# Substitutions in a minibinder for a MerR-type HTH protein

The target is the HTH merR-type domain-containing protein from Propionimicrobium lymphophilum.

Target sequence: MAKLPERLDPDAPIFAVSVAAELAGMHAQTLRQYDRIGLVVPNRTKSGRRRYSPRDVNKLRLIQHLSQEEGVNLNGIRRIIEMSNQIDSLKKRNEELSELLEQVLARGDEHRVFTATVGGSIYRGRIRRDLLAIDR

Starting binder sequence: SPEIARLLEVLKEVYRETGLEHATIENYIQRLQDLVDAGSDDREAMYQLTLMIVFELMQNAPLDEDMRARLNKVMREAAEEVQSA

Folding the sequences together gives this model.
């Protein structure tokens, strides 16, 4: 027996196609077409019935807005969604690299406690070659 | 169902407390009220309407922490009601 959600999880697949269509202001057939072309792909029940999450409905609402109010055609909408996904992926990668850099700098700070440079910098057991050249 | 009727009253209280005027939410509330008043046994329809009301409140209304907790409780209890035969 599938467990029904106890709170509104944005990824919980809770809305039947007719309900998601009503929430998004679209015909149910439009939702089926968007699934077929991979634009908004809902989860399926054991019996194969489509179930849309709150996040899916919000994507559908964005599509409706772009189409109806900004006049973006379907190909343009698909490209906007693809670019948005790429931006989200790059942001996540940037965060991961920033965390790794912070870890490296924290380890380097431990190492740097013993490193110093000529000219008033802290030495850590060896002299930086570039500082010797700069200072003369 | 007396359980769904009680949950609907909580939804109406939260909606009123937001001060929001939202025709879609009011439509969903009225549709759920109509099913409750008719003594409907369509538990899935009543559950879907409950979810629709909560979704729209979360999207459109200025909700404080207490209101969110009350809506989460409505969600939990509605799910339990649909699961109980």
């Amino acid at each position: 027996m599938a467990k029904l959600p106890e709170r509104l999880d944005p990824d919980a697949p809770i809305f039947a196609v007719s309900v998601a269509a009503e929430l998004a202001g679209m015909h149910a057939q439009t939702l089926r077409q968007y699934d077929r072309i991979g634009l908004v792909v809902p989860n399926r029940t054991k019996s194969g019935r489509r179930r849309y999450s709150p996040r899916d409905v919000n994507k559908l609402r964005l599509i409706q807005h772009l189409s109806q109010e900004e006049g973006v055609n379907l190909n343009g909408i698909r490209r906007i969604i693809e670019m948005s996904n790429q931006i989200d992926s790059l942001k996540k990668r940037n965060e991961e690299l920033s965390e790794l850099l912070e870890q490296v700098l924290a380890r380097g700070d431990e190492h740097r406690v013993f490193t110093a440079t000529v000219g008033g910098s802290i030495y850590r057991g060896r002299i930086r070659r570039d500082l010797l050249a700069i200072d003369r | 169902s007396p359980e769904i009727a009680r949950l609907l009253e909580v939804l109406k209280e939260v909606y009123r407390e937001t001060g929001l005027e939202h025709a879609t939410i009011e439509n969903y509330i009225q549709r759920l009220q109509d099913l409750v008043d008719a003594g409907s046994d369509d538990r899935e329809a009543m559950y879907q309407l409950t979810l629709m009301i909560v979704f729209e409140l979360m999207q459109n209304a200025p909700l404080d922490e207490d209101m969110r907790a009350r809506l989460n409780k409505v969600m939990r209890e509605a799910a339990e009601e649909v699961q109980s035969a």

None of these binders was made or tested, so every structure and binding effect described here is a prediction.

## The binder's helices and the target's hydrophobic face

In round 1, changing the binder's Ala79 to Lys, on helix 4, was predicted to be binding-neutral. Neither side chain made steady contact with the target, so the added charge apparently had no partner. The starting design remained the template, the best design so far and the basis for the next round.

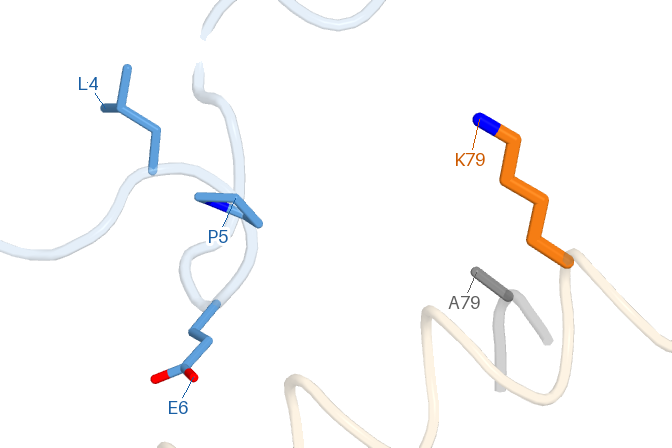
Ala79 to Lys near target Leu4, Pro5 and Glu6, with the old side chain in gray, the new one in orange and target residues in blue. Here and below, any dashes link polar atoms that lie close in one sampled model; the description keeps to bonds found in a majority of the models.

Round 2 combined Phe55 to Trp on helix 3 with Gln83 to Glu on helix 4, and was flagged for a large predicted loss of affinity. Phe55 had nestled among the target's Phe15, Leu23, Pro54, Val57 and Arg61, while Gln83 had no steady partner. The variant could not be placed reliably on the target. Tryptophan may have been too bulky, although the new charge could also have contributed.

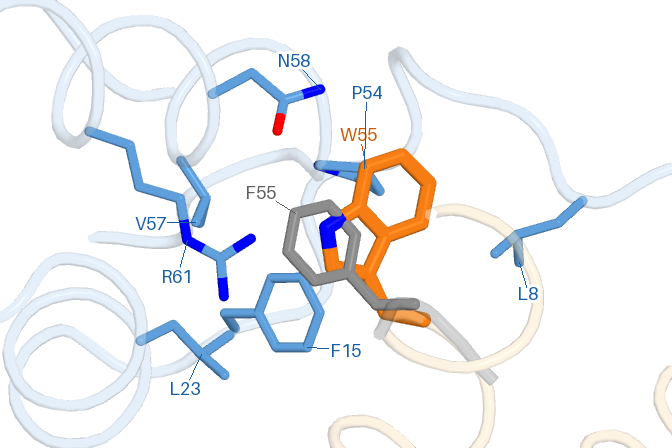
Phe55 to Trp among target residues including Phe15, Leu23, Pro54, Val57 and Arg61.

In round 3, our model estimated that Tyr28 to Trp, on helix 2, diminished binding. Tyrosine had rested on target Leu23. Tryptophan kept that contact and also packed against and hydrogen-bonded to target Glu22. These additions do not explain the loss, a reminder that extra contacts need not improve a design.

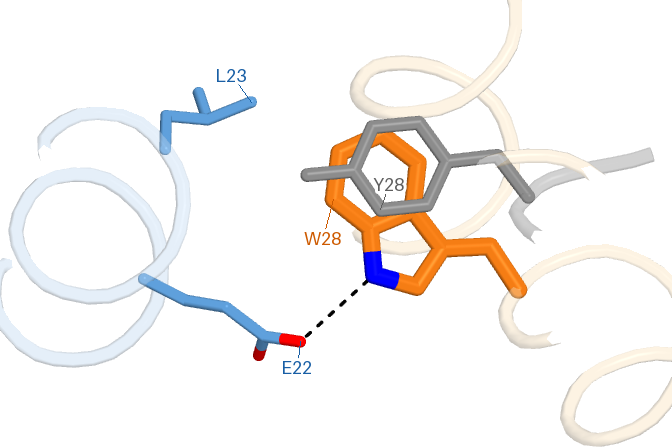
Tyr28 to Trp beside target Glu22 and Leu23.

The round 4 binder, bearing Leu51 to Val and Glu56 to Val on helix 3, underperformed the template in predicted binding. Val51 still packed on target Ile14 and Phe15, as leucine had. Glu56 had lain against target Leu23 and formed a salt bridge with Arg61, whereas Val56 only grazed Leu23. The missing bridge was a plausible cause, but the substitutions were not tested separately.

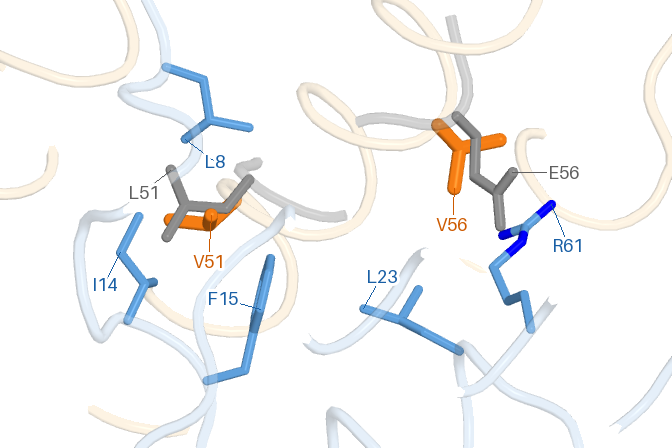
Leu51 to Val and Glu56 to Val, with target Ile14, Phe15, Leu23 and Arg61.

With Gln59 to Ile on helix 3, the round 5 binder was expected to bind the target less readily. Glutamine had brushed the target's Asn58 and Arg61, and isoleucine brushed only Asn58. Although little contact changed, a hydrocarbon side chain probably suited these polar neighbors poorly.

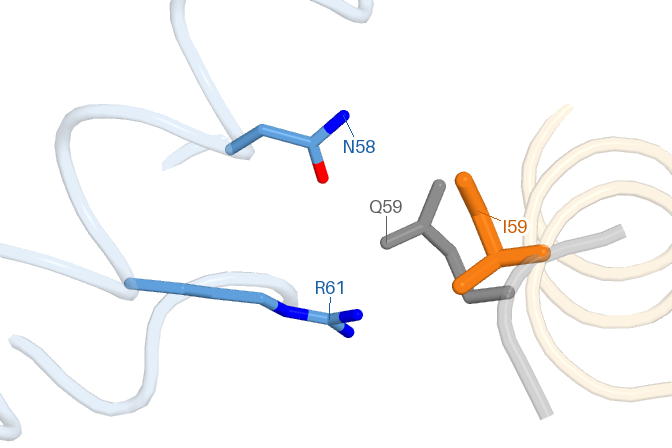
Gln59 to Ile near target Asn58 and Arg61.

In round 6, Met52 to Lys on helix 3, together with Met75 to Leu on helix 4, was a large loss for predicted binding. Met52 had covered target Val19, Glu22 and Leu23. Lysine still reached Val19 and Leu23 and formed a salt bridge with Glu22, while Leu75 kept methionine's contact with target Leu8. However, the binder's Gln48 lost its hydrogen bond to the backbone of target Ile14. Burying a charge beside hydrophobic residues may have cost more than the bridge repaid, though Leu75 could share the blame.

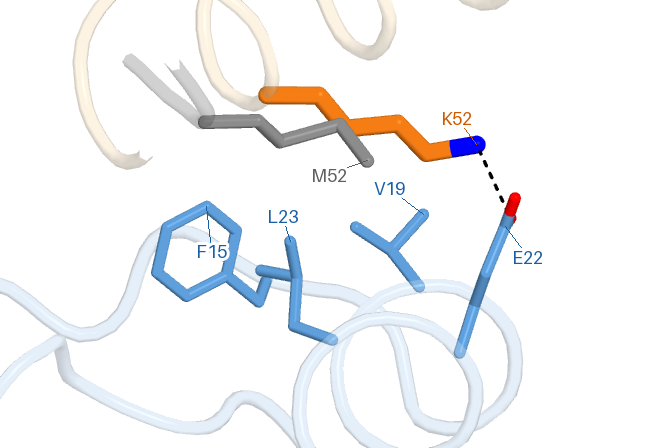
Met52 to Lys beside target Phe15, Val19, Glu22 and Leu23.

## Along helix 3

Round 7 paired Glu21 to Ser, in a binder loop, with Phe55 to Met, and was flagged for a predicted affinity gain. Position 21 had no steady target contact before or after. Met55 kept the packing on target Phe15, Pro54 and Val57 but gave up Leu23 and Arg61. Elsewhere, the binder's Gln48 gained contact with target Phe15, and its Val82 with Ile14. A slimmer, flexible side chain may have let the helices settle more snugly, although a contribution from Ser21 could not be excluded. This variant became the template.

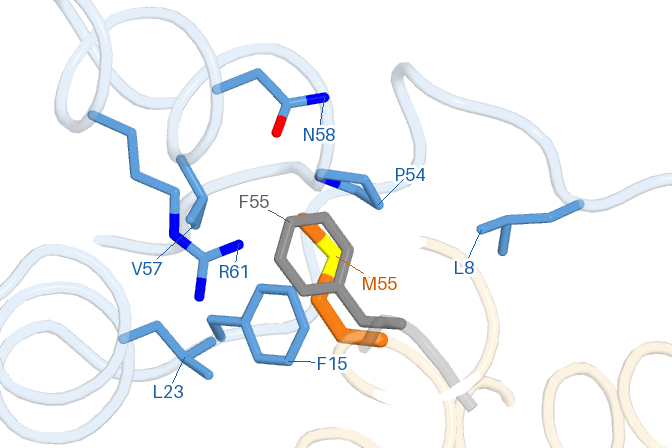
Phe55 to Met among target residues including Phe15, Leu23, Pro54, Val57 and Arg61.

For round 8, our model estimated that Leu51 to Lys sharply diminished binding. Leucine had packed on target Ile14 and Phe15, and with lysine no dependable bound arrangement emerged. These hydrophobic neighbors probably offered nothing to compensate for stripping water from a charged group.

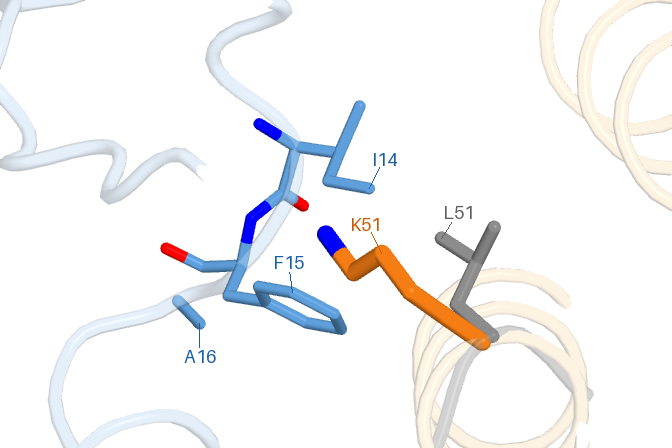
Leu51 to Lys, with the variant laid onto the template's pose, beside target Ile14, Phe15 and Ala16.

The binder bearing Glu56 to Trp in round 9 fell far short of the template in predicted binding. Tryptophan lost the salt bridge to target Arg61 and scarcely met Leu23. The binder's Tyr28 shifted from Leu23 to Glu22, its Arg31 lost a salt bridge to Glu22, and its Met55 left Pro54, although Gln48 gained target Ala16. As with valine in round 4, removing the acid accompanied a loss, and here added bulk seemed to disturb the neighbors too.

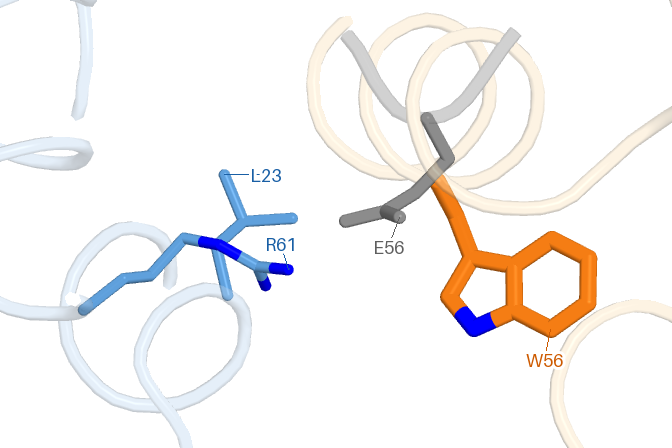
Glu56 to Trp near target Leu23 and Arg61.

## The polar rim

With Arg76 to Tyr on helix 4, the round 10 binder was expected to bind far less readily. Arginine had only skimmed target Pro5, yet the tyrosine variant had no convincing position on the target. So light a contact does not account for so large an effect.

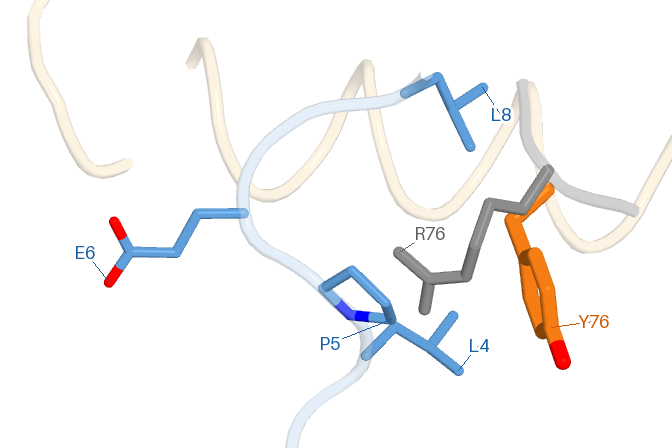
Arg76 to Tyr near target Leu4, Pro5, Glu6 and Leu8.

In round 11, Glu44 to Asp on helix 3 was a loss for predicted binding. Glutamate had formed a salt bridge with Arg51, on a target strand. Aspartate, equally charged but one carbon shorter, hardly reached it. The binder's Met75 gained target Pro54, but its Gln48 lost Phe15 and its Gln59 lost a hydrogen bond to Asn58. Reach appeared to matter as well as charge.

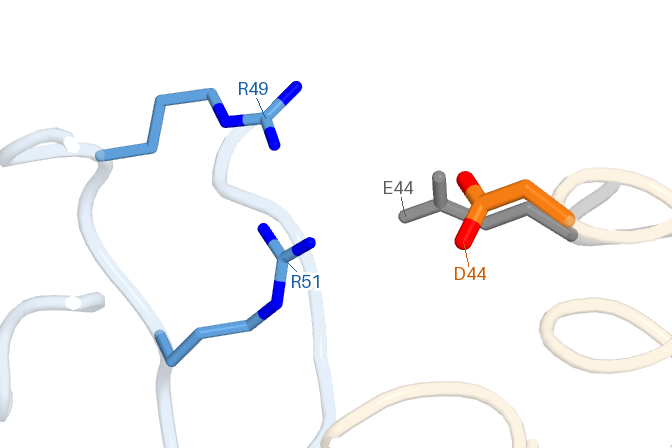
Glu44 to Asp near target Arg49 and Arg51.

Round 12, Gln59 to Leu, was flagged for a large predicted drop in affinity. In this template, glutamine hydrogen-bonded to target Asn58 and Arg61. Leucine could not, and made only glancing contact with them and with target Ala2. Together with isoleucine in round 5, this suggested that the site called for a polar side chain.

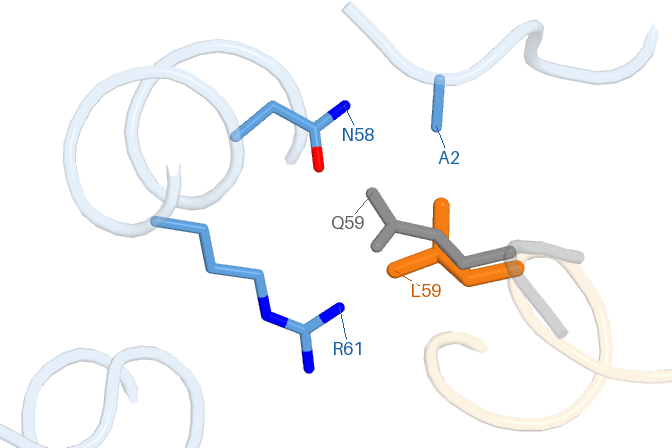
Gln59 to Leu near target Ala2, Asn58 and Arg61.

## Helix 4 and the target's N-terminal loop

In round 13, our model estimated that Ala79 to Phe greatly diminished binding. Alanine had lightly touched target Ile14. Phenylalanine packed against it, but the binder's Val82 lost Ile14 and its Gln48 lost Phe15. A rigid ring may have wedged the surfaces apart, whereas the flexible lysine of round 1 could have turned away into solvent.

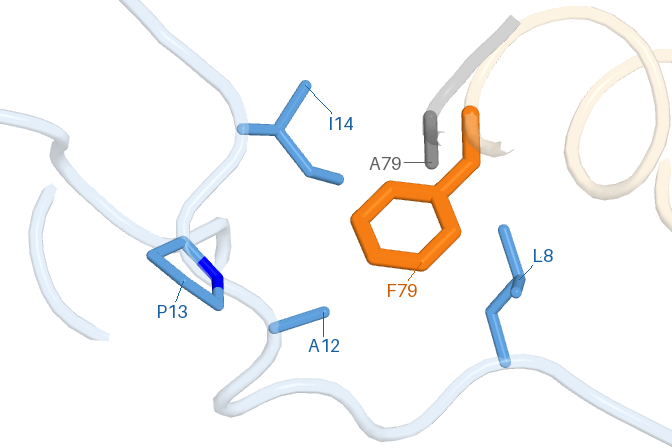
Ala79 to Phe beside target Leu8, Ala12, Pro13 and Ile14.

The round 14 binder, bearing Met75 to Phe, outperformed the template in predicted binding. Methionine had packed on target Leu8 alone. Phenylalanine kept Leu8 and extended to Ala12, Ile14 and Pro54, apparently filling a hydrophobic hollow between the target's loop and a helix. Leucine in round 6 had shown no such reach. Phe75 was carried into the new template.

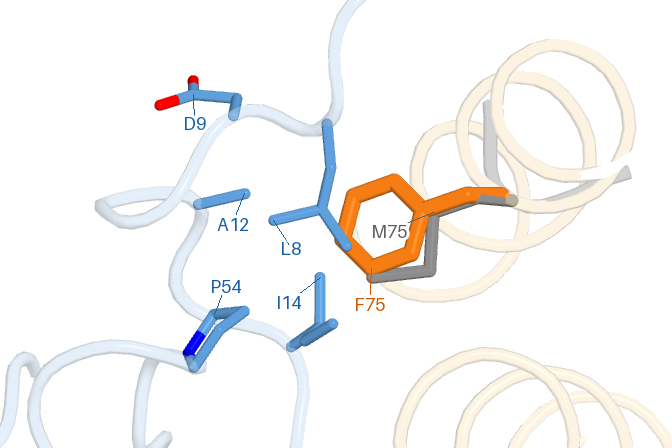
Met75 to Phe among target Leu8, Asp9, Ala12, Ile14 and Pro54.

## Helix 2 and the surface around target Ile14

With Asn27 to Asp on helix 2, the round 15 binder was expected to bind about as before. Asparagine had no steady target contact, and aspartate brought a negative charge near target Glu22. Water may have screened the repulsion. The template kept Asn27.

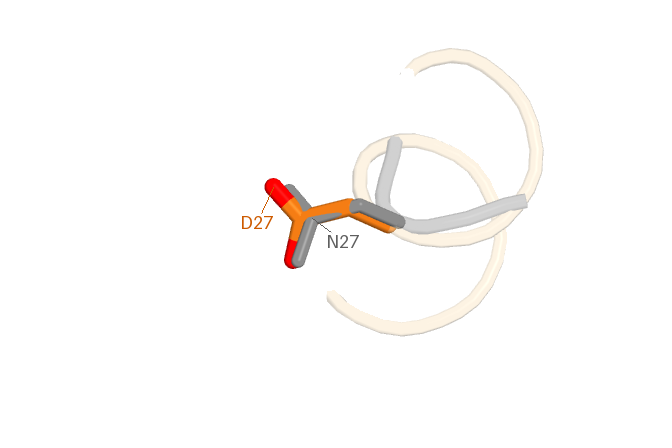
Asn27 to Asp, with no target residue close enough to be drawn.

In round 16, Ile29 to Leu, also on helix 2, was neutral for predicted binding. Neither residue engaged the target steadily, and exchanging such similar hydrophobic side chains presumably changed little within the binder. Ile29 was retained.

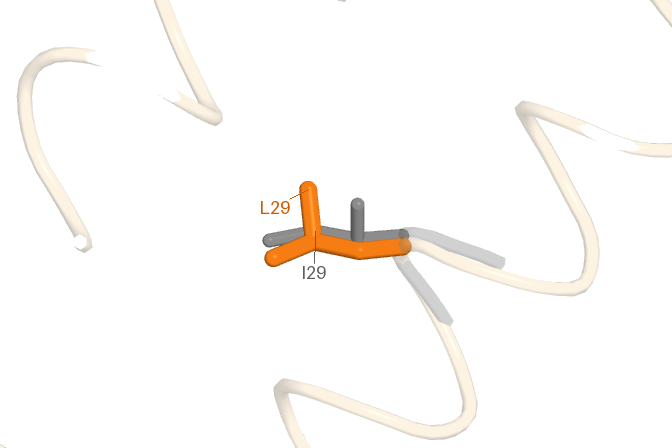
Ile29 to Leu, with no target residue near enough to be shown.

Round 17 combined Gln48 to Tyr with Met52 to Gln on helix 3, and was flagged for a steep predicted loss of affinity. Gln48 had hydrogen-bonded to the backbone of target Ile14 and Ala16 while packing on Phe15 and Val19. Met52 had covered Val19, Glu22 and Leu23. The variant yielded no trustworthy complex. Tyrosine probably could not reproduce the amide's bonds, and glutamine at 52 made a hydrophobic contact more polar. Either could have been responsible.

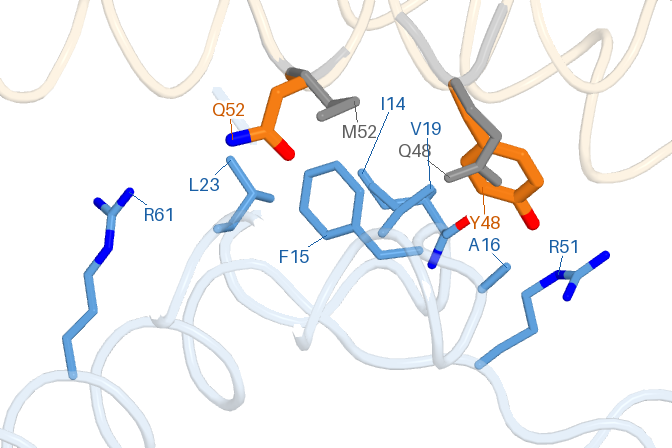
Gln48 to Tyr and Met52 to Gln, with the variant laid onto the template's pose, near target Ile14, Phe15, Ala16, Val19 and Leu23.

For round 18, our model estimated that Val82 to Trp, on helix 4, markedly diminished binding. Both side chains packed on target Ile14, but with tryptophan the binder's Phe75 lost Ala12 and Pro54, and its Gln83 lost Ile14. As at position 79, a large ring seemed to displace neighboring contacts.

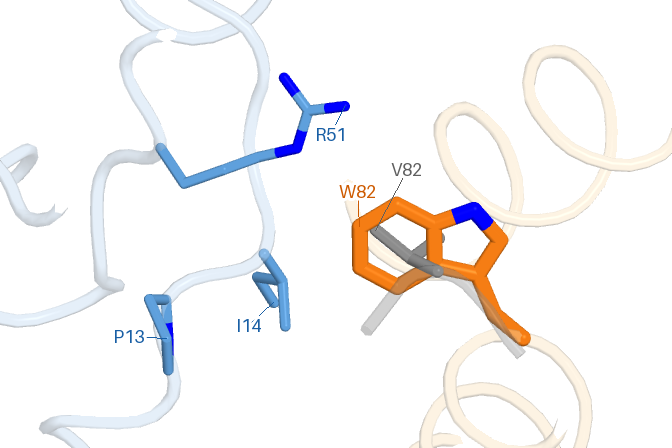
Val82 to Trp beside target Pro13, Ile14 and Arg51.

## What the predictions favor

The best design overall came from round 14. It carried Glu21 to Ser, Phe55 to Met and Met75 to Phe, and was predicted to bind better than the starting design, with a confidently modelled interface.

Final binder sequence: SPEIARLLEVLKEVYRETGLSHATIENYIQRLQDLVDAGSDDREAMYQLTLMIVMELMQNAPLDEDMRARLNKVFREAAEEVQSA

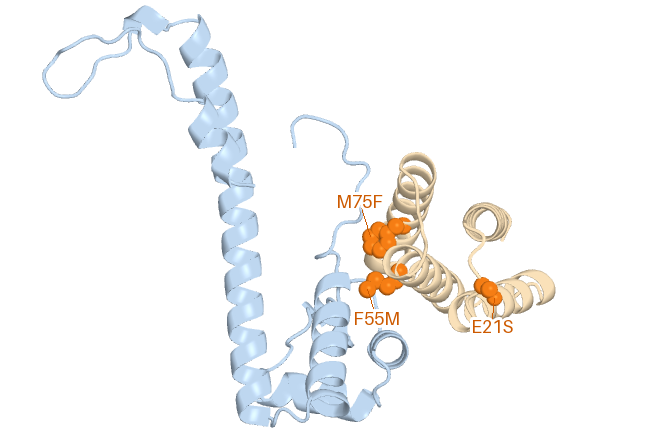
The whole final complex, with the target in pale blue, the binder in pale orange and the side chains that differ from the start as orange spheres.

The predictions favored a closely fitted hydrophobic center. On helix 3, that meant Leu51 against target Ile14 and Phe15, Met52 across Val19 and Leu23, and Met55 against Phe15, Pro54 and Val57, though the methionines were varied only alongside other substitutions. On helix 4, it meant an aromatic Phe75 reaching target Leu8, Ala12, Ile14 and Pro54, with compact Ala79 and Val82 nearby.

Around this center, they favored polar side chains of the right length: the binder's Gln48 for the target backbone at Ile14 and Ala16, Glu44 for Arg51, Glu56 for Arg61, and Gln59 for Asn58 and Arg61. The binder's Arg31, paired with target Glu22, and its Asn72, bonded to the backbone of Glu6 and Leu8, also contributed contacts but were never varied.

They disfavored lysine at binder position 51, a shorter acid at 44, hydrophobic replacements at 56 and 59, and new or larger rings at 28, 76, 79 and 82. Variants with charged or polar residues at 52, or tryptophan at 55, also fared poorly. In these models, added bulk was welcome only where it filled available space and left the neighboring contacts intact.